The target was an ASCH domain-containing protein from Xanthomonadaceae, possibly a single domain of the full protein. Its binding site ran across strands and adjoining loops, mixing hydrophobic side chains, charged groups and exposed backbone. All structures and binding effects described here were computed, and none was measured.

Target sequence: MNLETPLLGFTNPQFHTGRNTSVRRGDRWHEAAQAHIEQGAGRYSEPLPLLTELRRFDTLTPADLRDEHDPACRTPEGLLAVMQRLYPGFQADETVTLVHFQWMPST

Starting nanobody, the first baseline: EVQLVESGGGLVQPGGSLRLSCAASGGTDSRYLMGWFRQAPGKEREFVAAIKSDNGKTAYADSVKGRFTISADNSKNTAYLQMNSLKPEDTAVYYCAKLSPTSPTDWGQGTLVTVSS

The two are predicted to dock like this:
Amino acid sequence: MNLETPLLGFTNPQFHTGRNTSVRRGDRWHEAAQAHIEQGAGRYSEPLPLLTELRRFDTLTPADLRDEHDPACRTPEGLLAVMQRLYPGFQADETVTLVHFQWMPST
Amino acid sequence: EVQLVESGGGLVQPGGSLRLSCAASGGTDSRYLMGWFRQAPGKEREFVAAIKSDNGKTAYADSVKGRFTISADNSKNTAYLQMNSLKPEDTAVYYCAKLSPTSPTDWGQGTLVTVSS
């Protein structure tokens, strides 16, 4: 059985240098060790290691979201709005996975 | 605050081997990632290898896969990078990194690896 490196998809794949955080519904990403990071236009990174943590959404603070790649998602209120747009029916008491990765842009 | 101490760099012939170590002290998270990034002259820092503290799963850059092996001794908070079949293209400063859920990425001071005949 072959394991395939998954793709961490982004609608707006803009990242800052250093640690980035992306919040995903549920626990599907919790066990992933690495992923390709989507960069847009059919491009993606080499595999990057992931660090994941399982949380209830309603426990998140602005400090937890400081490294979110999307500025709109760096507050719990902003993130909730984005999550509800992406996931119809998303509720604030749901489990989410915080996915952290180290981004090093090329020259 | 986390402190990372790297060791094991040096000068080696092509085809040779080196073993890097990175010892971490400080930090309170039981779940974290330890690994290496490298920076060659005139290039940006790039990912090399990483290992998760909780389940031992590993990740490797395509350029080192099959030649480098990362391992960890979690009781000592230490990661090891065995580098085999070294090439001149592997010449770089190797930086240990620790990625934690609760803090920004921590970096070591760097250790120079030179692969030259």

Residues are numbered sequentially along each chain, not by an antibody scheme. At the start, the nanobody's L33, F47 and A50 lay against the target's P49–L51 stretch. Its CDR3 backbone hydrogen-bonded to target R19, while framework F37 and W107 covered target Q102 and M104.

## Round 1: R31I

R31I, in CDR1, was predicted to be beneficial and became the baseline. The arginine had hydrogen-bonded to the backbone of target T52, whereas isoleucine only grazed target L51 and T52. Elsewhere, binder K52 gained a hydrogen bond to T52 and the binder Y60 backbone gained one to target Q34, although W107 lost contact with target M104. Removing the long arginine may have let CDR2 settle more closely.

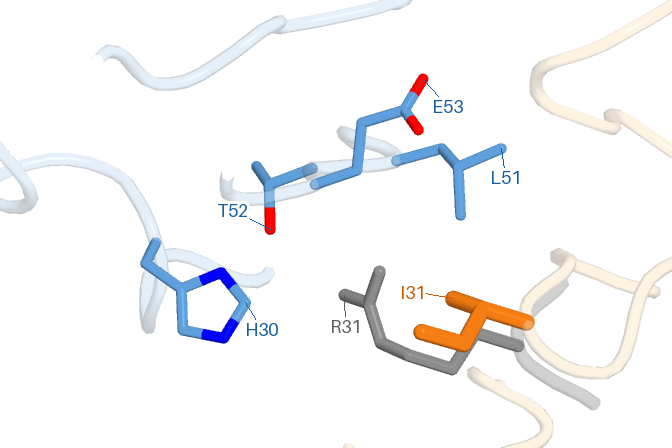
R31I near target H30, L51, T52 and E53, with the old side chain gray, the new one orange and target residues blue. The close-ups each come from a single predicted structure, whose polar contacts are dashed; the text goes by what most predictions agree on, which may be fewer bonds.

## Round 2: L99K

The CDR3 edit L99K was predicted to be strongly deleterious and was dropped. Leucine had nestled among target R19, L51, H100 and F101, and with lysine no reliable binding pose emerged. A positive charge was probably costly in this partly hydrophobic pocket, especially beside an arginine.

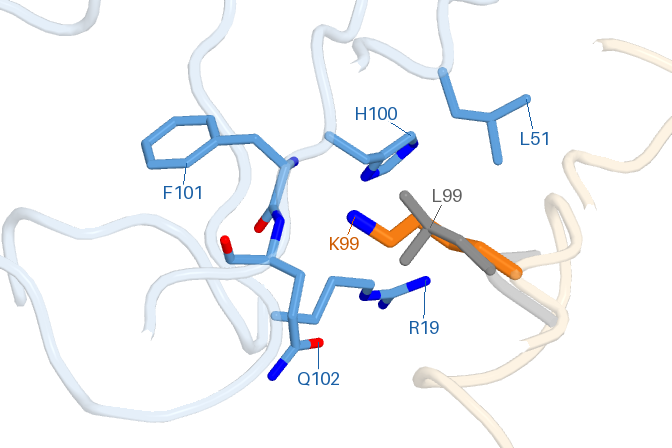
L99K, laid onto the baseline pose, with target R19, L51, H100 and F101.

## Round 3: S100T

For S100T, also in CDR3, the prediction was neutral, so serine stayed. Both residues hydrogen-bonded to target R19 through their backbone, which likely explains why an extra methyl group mattered little.

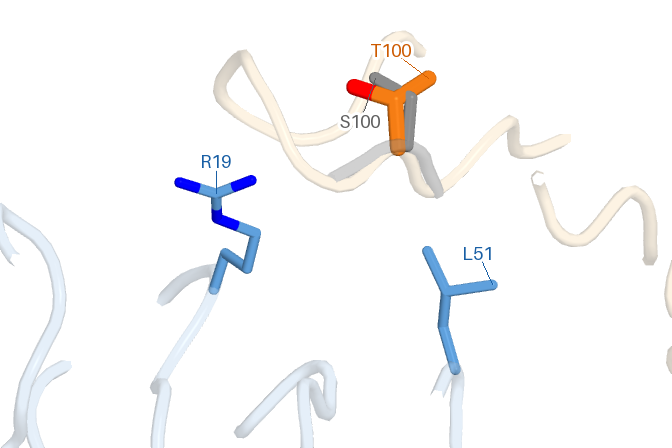
S100T beside target R19 and L51.

## Round 4: I31A and A50L

Together, I31A in CDR1 and A50L in CDR2 were predicted to be strongly deleterious, and neither was kept. The variant could not be placed on the target with confidence. I31 had made only marginal contact, but A50 had sat directly against target P49, where leucine may have been too bulky. The two effects could not be separated.

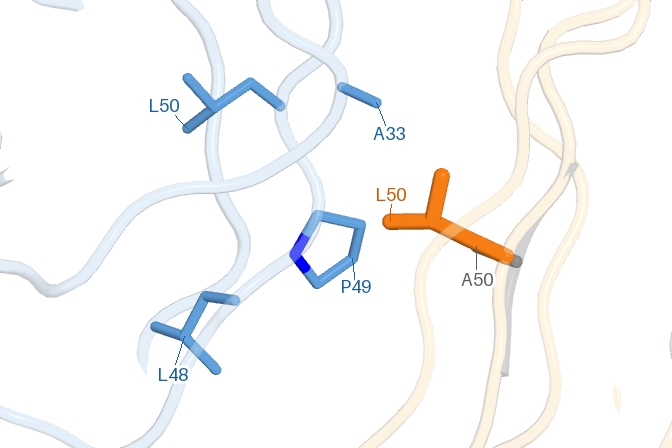
A50L, laid onto the baseline pose, with target A33, L48, P49 and L50.

## Round 5: K52Q

K52Q, in CDR2, gave a beneficial prediction and was carried forward. Lysine had hydrogen-bonded to target T52; glutamine bonded to that residue's backbone and also rested against target L51. Binder K57 lost its salt bridge with target E31 but gained a bond to the target H30 backbone. A shorter, uncharged amide seemed to suit a spot where exposed backbone adjoined a leucine.

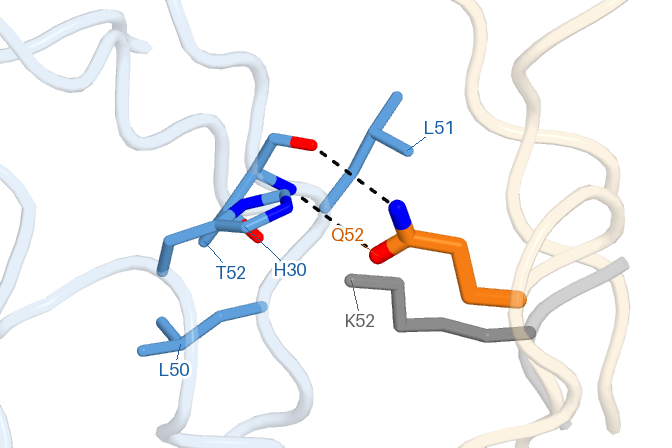
K52Q with target H30, L50, L51 and T52.

## Round 6: N55D

A deleterious effect was predicted for N55D in CDR2, and the baseline stood. Asparagine and aspartate both merely brushed target H30, so the contacts did not explain the result. The new negative charge may have been unwelcome near target E31.

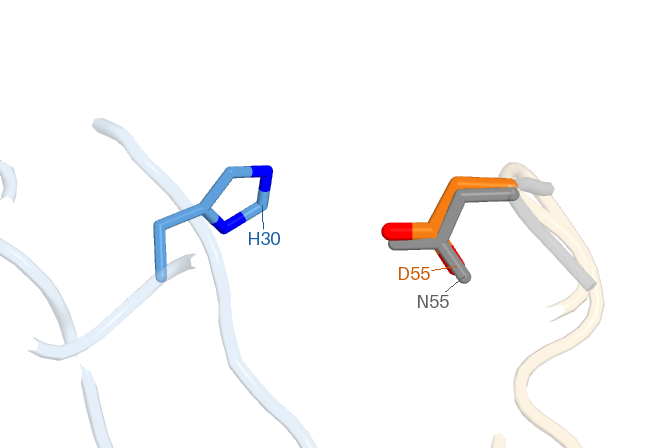
N55D near target H30.

## Round 7: Y32M and P101E

The pairing of Y32M in CDR1 with P101E in CDR3 was predicted to be deleterious and was set aside. Binder position 32 stayed at the fringe of target L51. Proline had lain against target E53 and H100; glutamate kept the backbone bond to target R19 but put a negative charge near E53. Binder S103 also lost its backbone bond to R19. Repulsion was a plausible cause, though P101E was not tested alone.

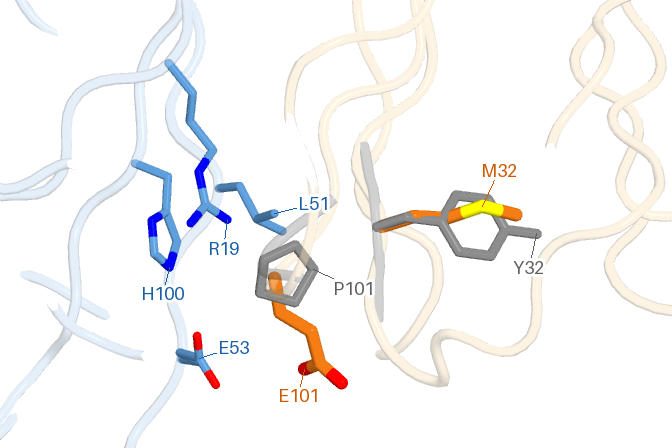
P101E and Y32M with target R19, L51, E53 and H100.

## Round 8: A59Q

A59Q, in CDR2, was predicted to be strongly deleterious, so alanine remained. Glutamine preserved alanine's contacts with target A33 and Q34 and even added a hydrogen bond to Q34. However, binder Q52, K57 and Y60 lost their bonds to target T52, H30 and Q34, respectively. The larger side chain probably pushed CDR2 out of position, costing more than its own bond supplied.

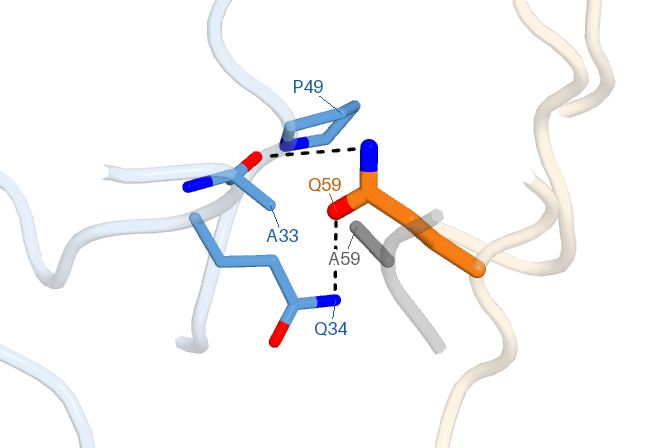
A59Q with target A33, Q34 and P49.

## Round 9: A50N and S103R

Combining A50N in CDR2 with S103R in CDR3 produced a strongly deleterious prediction, and both were discarded. No dependable pose was found. Asparagine may have crowded target P49, where alanine had fitted. Arginine, replacing a serine whose backbone bonded to target R19, may have been repelled by that residue. Either edit could have been responsible.

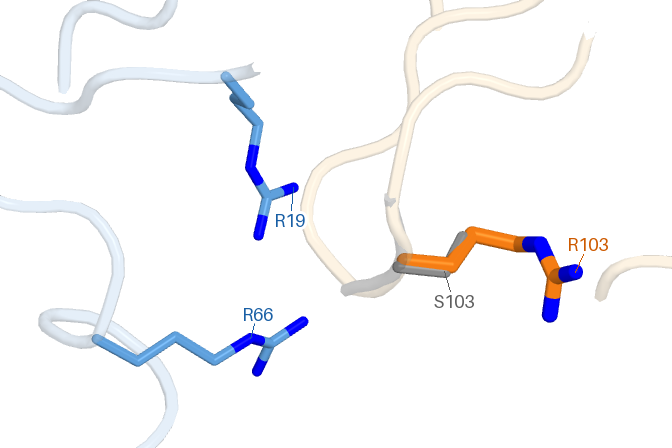
S103R with target R19 and R66.

## Round 10: T58L and P104R

T58L in CDR2 and P104R in CDR3 were jointly predicted to be beneficial, and both entered the baseline. Binder position 58 only skimmed target A33 before and after, and neither proline nor arginine at 104 made a persistent target contact. The contacts therefore offered no explanation, and neither edit could be credited alone.

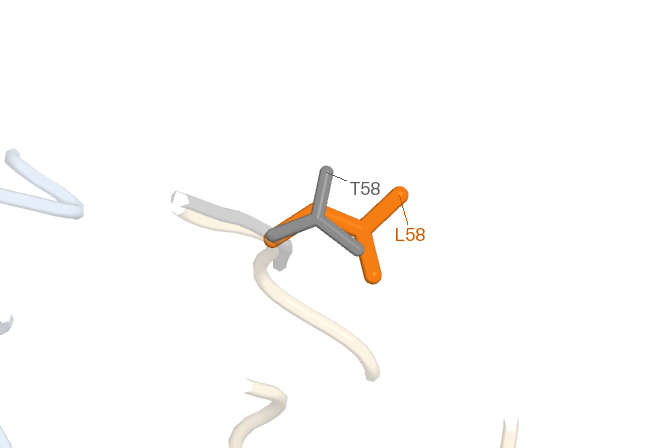
T58L, with no target residue close enough to be drawn.

## Round 11: A50E and T105Q

With A50E in CDR2 and T105Q in CDR3, the predicted effect was strongly deleterious, and the baseline was retained. The model gave no trustworthy pose. T105 had touched and hydrogen-bonded to target Q102, and A50 had rested on target P49. Every larger residue tried at binder position 50 had coincided with loss of the pose, suggesting a tight space, although each came with a second edit.

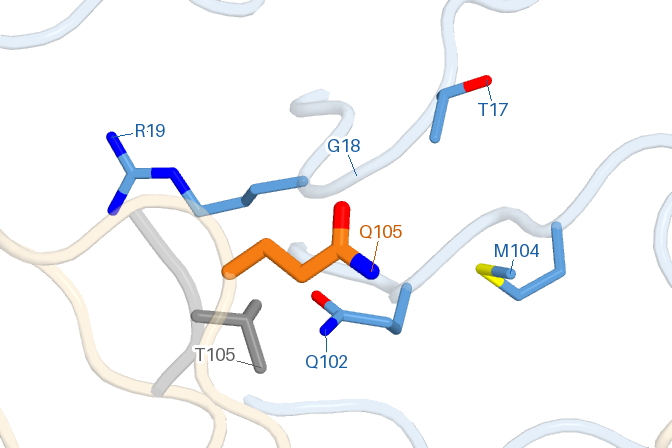
T105Q with target T17, G18, R19, Q102 and M104.

## Round 12: L99M and T105M

The CDR3 edits L99M and T105M were predicted to be beneficial as a pair and were adopted. M99 occupied leucine's pocket among target R19, L51, H100 and F101, and unlike lysine it brought no charge. M105 stayed against target Q102 without threonine's hydrogen bond. Binder R104 now formed a salt bridge with target D67 and lay against the like-charged target R66, while a few contacts elsewhere lapsed. The flexible methionines may have let CDR3 reach further, but their separate contributions were unknown.

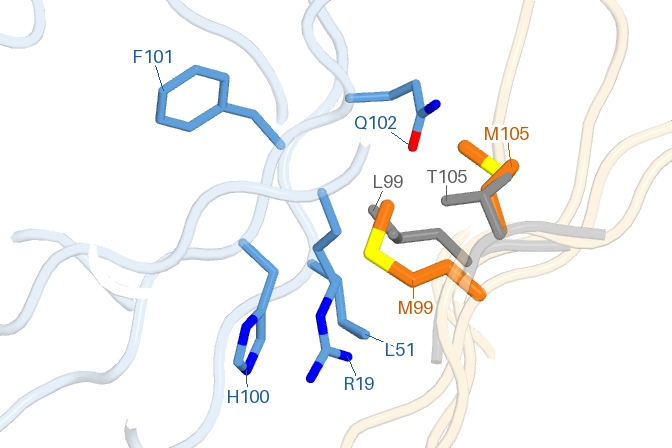
L99M and T105M with target R19, L51, H100, F101 and Q102.

## Round 13: Q52L and R104T

Q52L in CDR2 plus R104T in CDR3 was predicted to be deleterious and was not kept. Leucine lost glutamine's hold on target L51 and the T52 backbone, barely reaching target L50. Threonine touched target R19 but gave up the salt bridge with target D67. Binder K57 also shifted its bonds from target A32 and T52 to E31. Either lost polar anchor could have contributed.

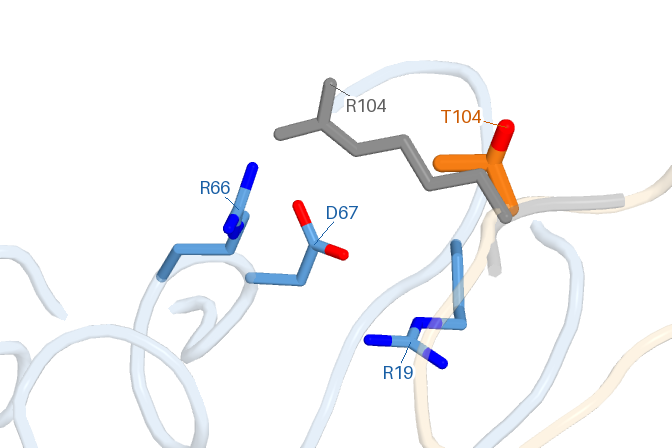
R104T with target R19, R66 and D67.

## Round 14: Y32T and P101Q

The prediction for Y32T in CDR1 with P101Q in CDR3 was neutral, leaving the baseline unchanged. Binder position 32 remained peripheral to target L51. Glutamine lost proline's contact with target E53 but kept the backbone bond to target R19. Set beside round 7, this suggested that glutamate's charge had mattered more than the loss of proline, although the accompanying edits and baselines differed.

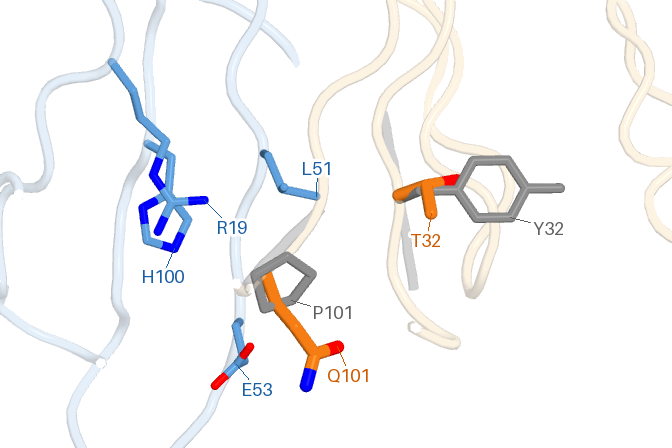
P101Q and Y32T with target R19, L51, E53 and H100.

## Round 15: Q52K and M105T

Q52K in CDR2 and M105T in CDR3, both returns to starting residues, were predicted to be deleterious and were dropped. Each made its original kind of hydrogen bond, lysine to target T52 and threonine to target Q102. However, binder position 52 lost contact with target L51, and K57 lost its bonds to the backbone of target H30 and A32. This agreed with round 5, without isolating the effect of M105T.

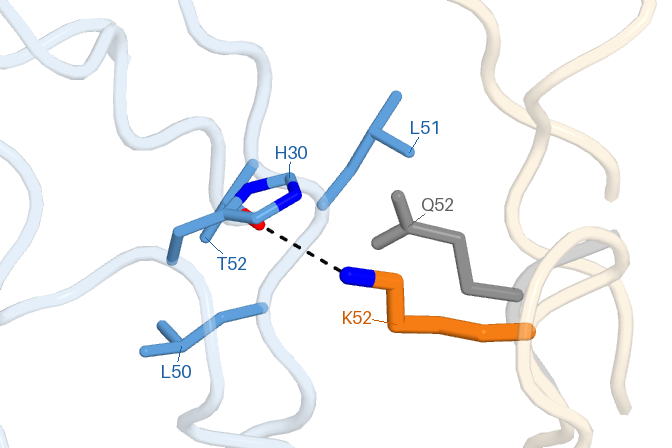
Q52K with target H30, L50, L51 and T52.

## Round 16: A59V and R104T

A59V in CDR2 with R104T in CDR3 was predicted to be strongly deleterious, and the baseline held. Valine still touched target A33 and Q34, but binder positions 50 and 59 both lost target P49, and Y60 lost its bond to Q34. T104 traded the salt bridge with target D67 for hydrogen bonds to target Q102 and the R19 backbone. The resemblance to round 8 pointed to crowding at position 59, though R104T may have shared responsibility.

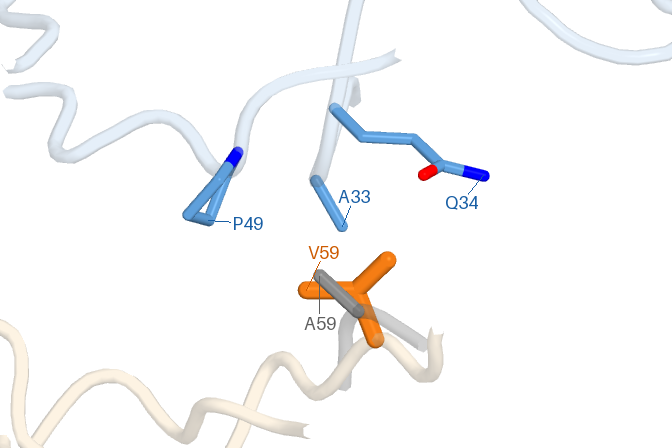
A59V with target A33, Q34 and P49.

## What the predictions favored

The best design came from round 12 and carried R31I, K52Q, T58L, L99M, P104R and T105M. It was predicted to bind far better than the start, with a confidently modelled interface.

Final sequence: EVQLVESGGGLVQPGGSLRLSCAASGGTDSIYLMGWFRQAPGKEREFVAAIQSDNGKLAYADSVKGRFTISADNSKNTAYLQMNSLKPEDTAVYYCAKMSPTSRMDWGQGTLVTVSS

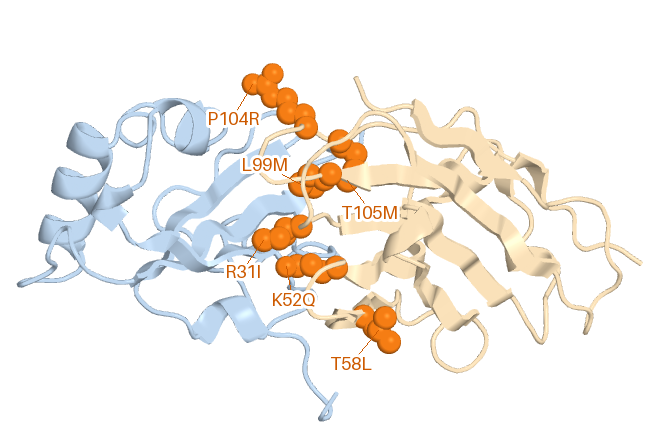
The final complex, with the target pale blue, the binder pale orange and side chains that differ from the start as orange spheres.

The predictions favored a close fit over target A33, Q34 and P49–L51, with alanines at binder positions 50 and 59 flanked by the hydrophobic L33 and F47. Glutamine was preferred at binder position 52, where it met target L51 and the T52 backbone while K57 bonded to the target backbone nearby. At binder position 31, isoleucine was favored over arginine.

In CDR3, the predictions favored leucine or methionine at 99, in the pocket lined by target L51 and F101, and a backbone able to bond to target R19. The best design also placed R104 by target D67 and M105 on target Q102, although neither was tested alone. Framework F37 and W107 covered target M104, and E44 reached target S106 and T107.

The predictions argued against lysine at binder position 99, aspartate at 55 and extra bulk at 59. Less certainly, they also argued against larger residues at 50 and a negative charge at 101. A new hydrogen bond brought no predicted benefit when it came at the expense of the surrounding fit.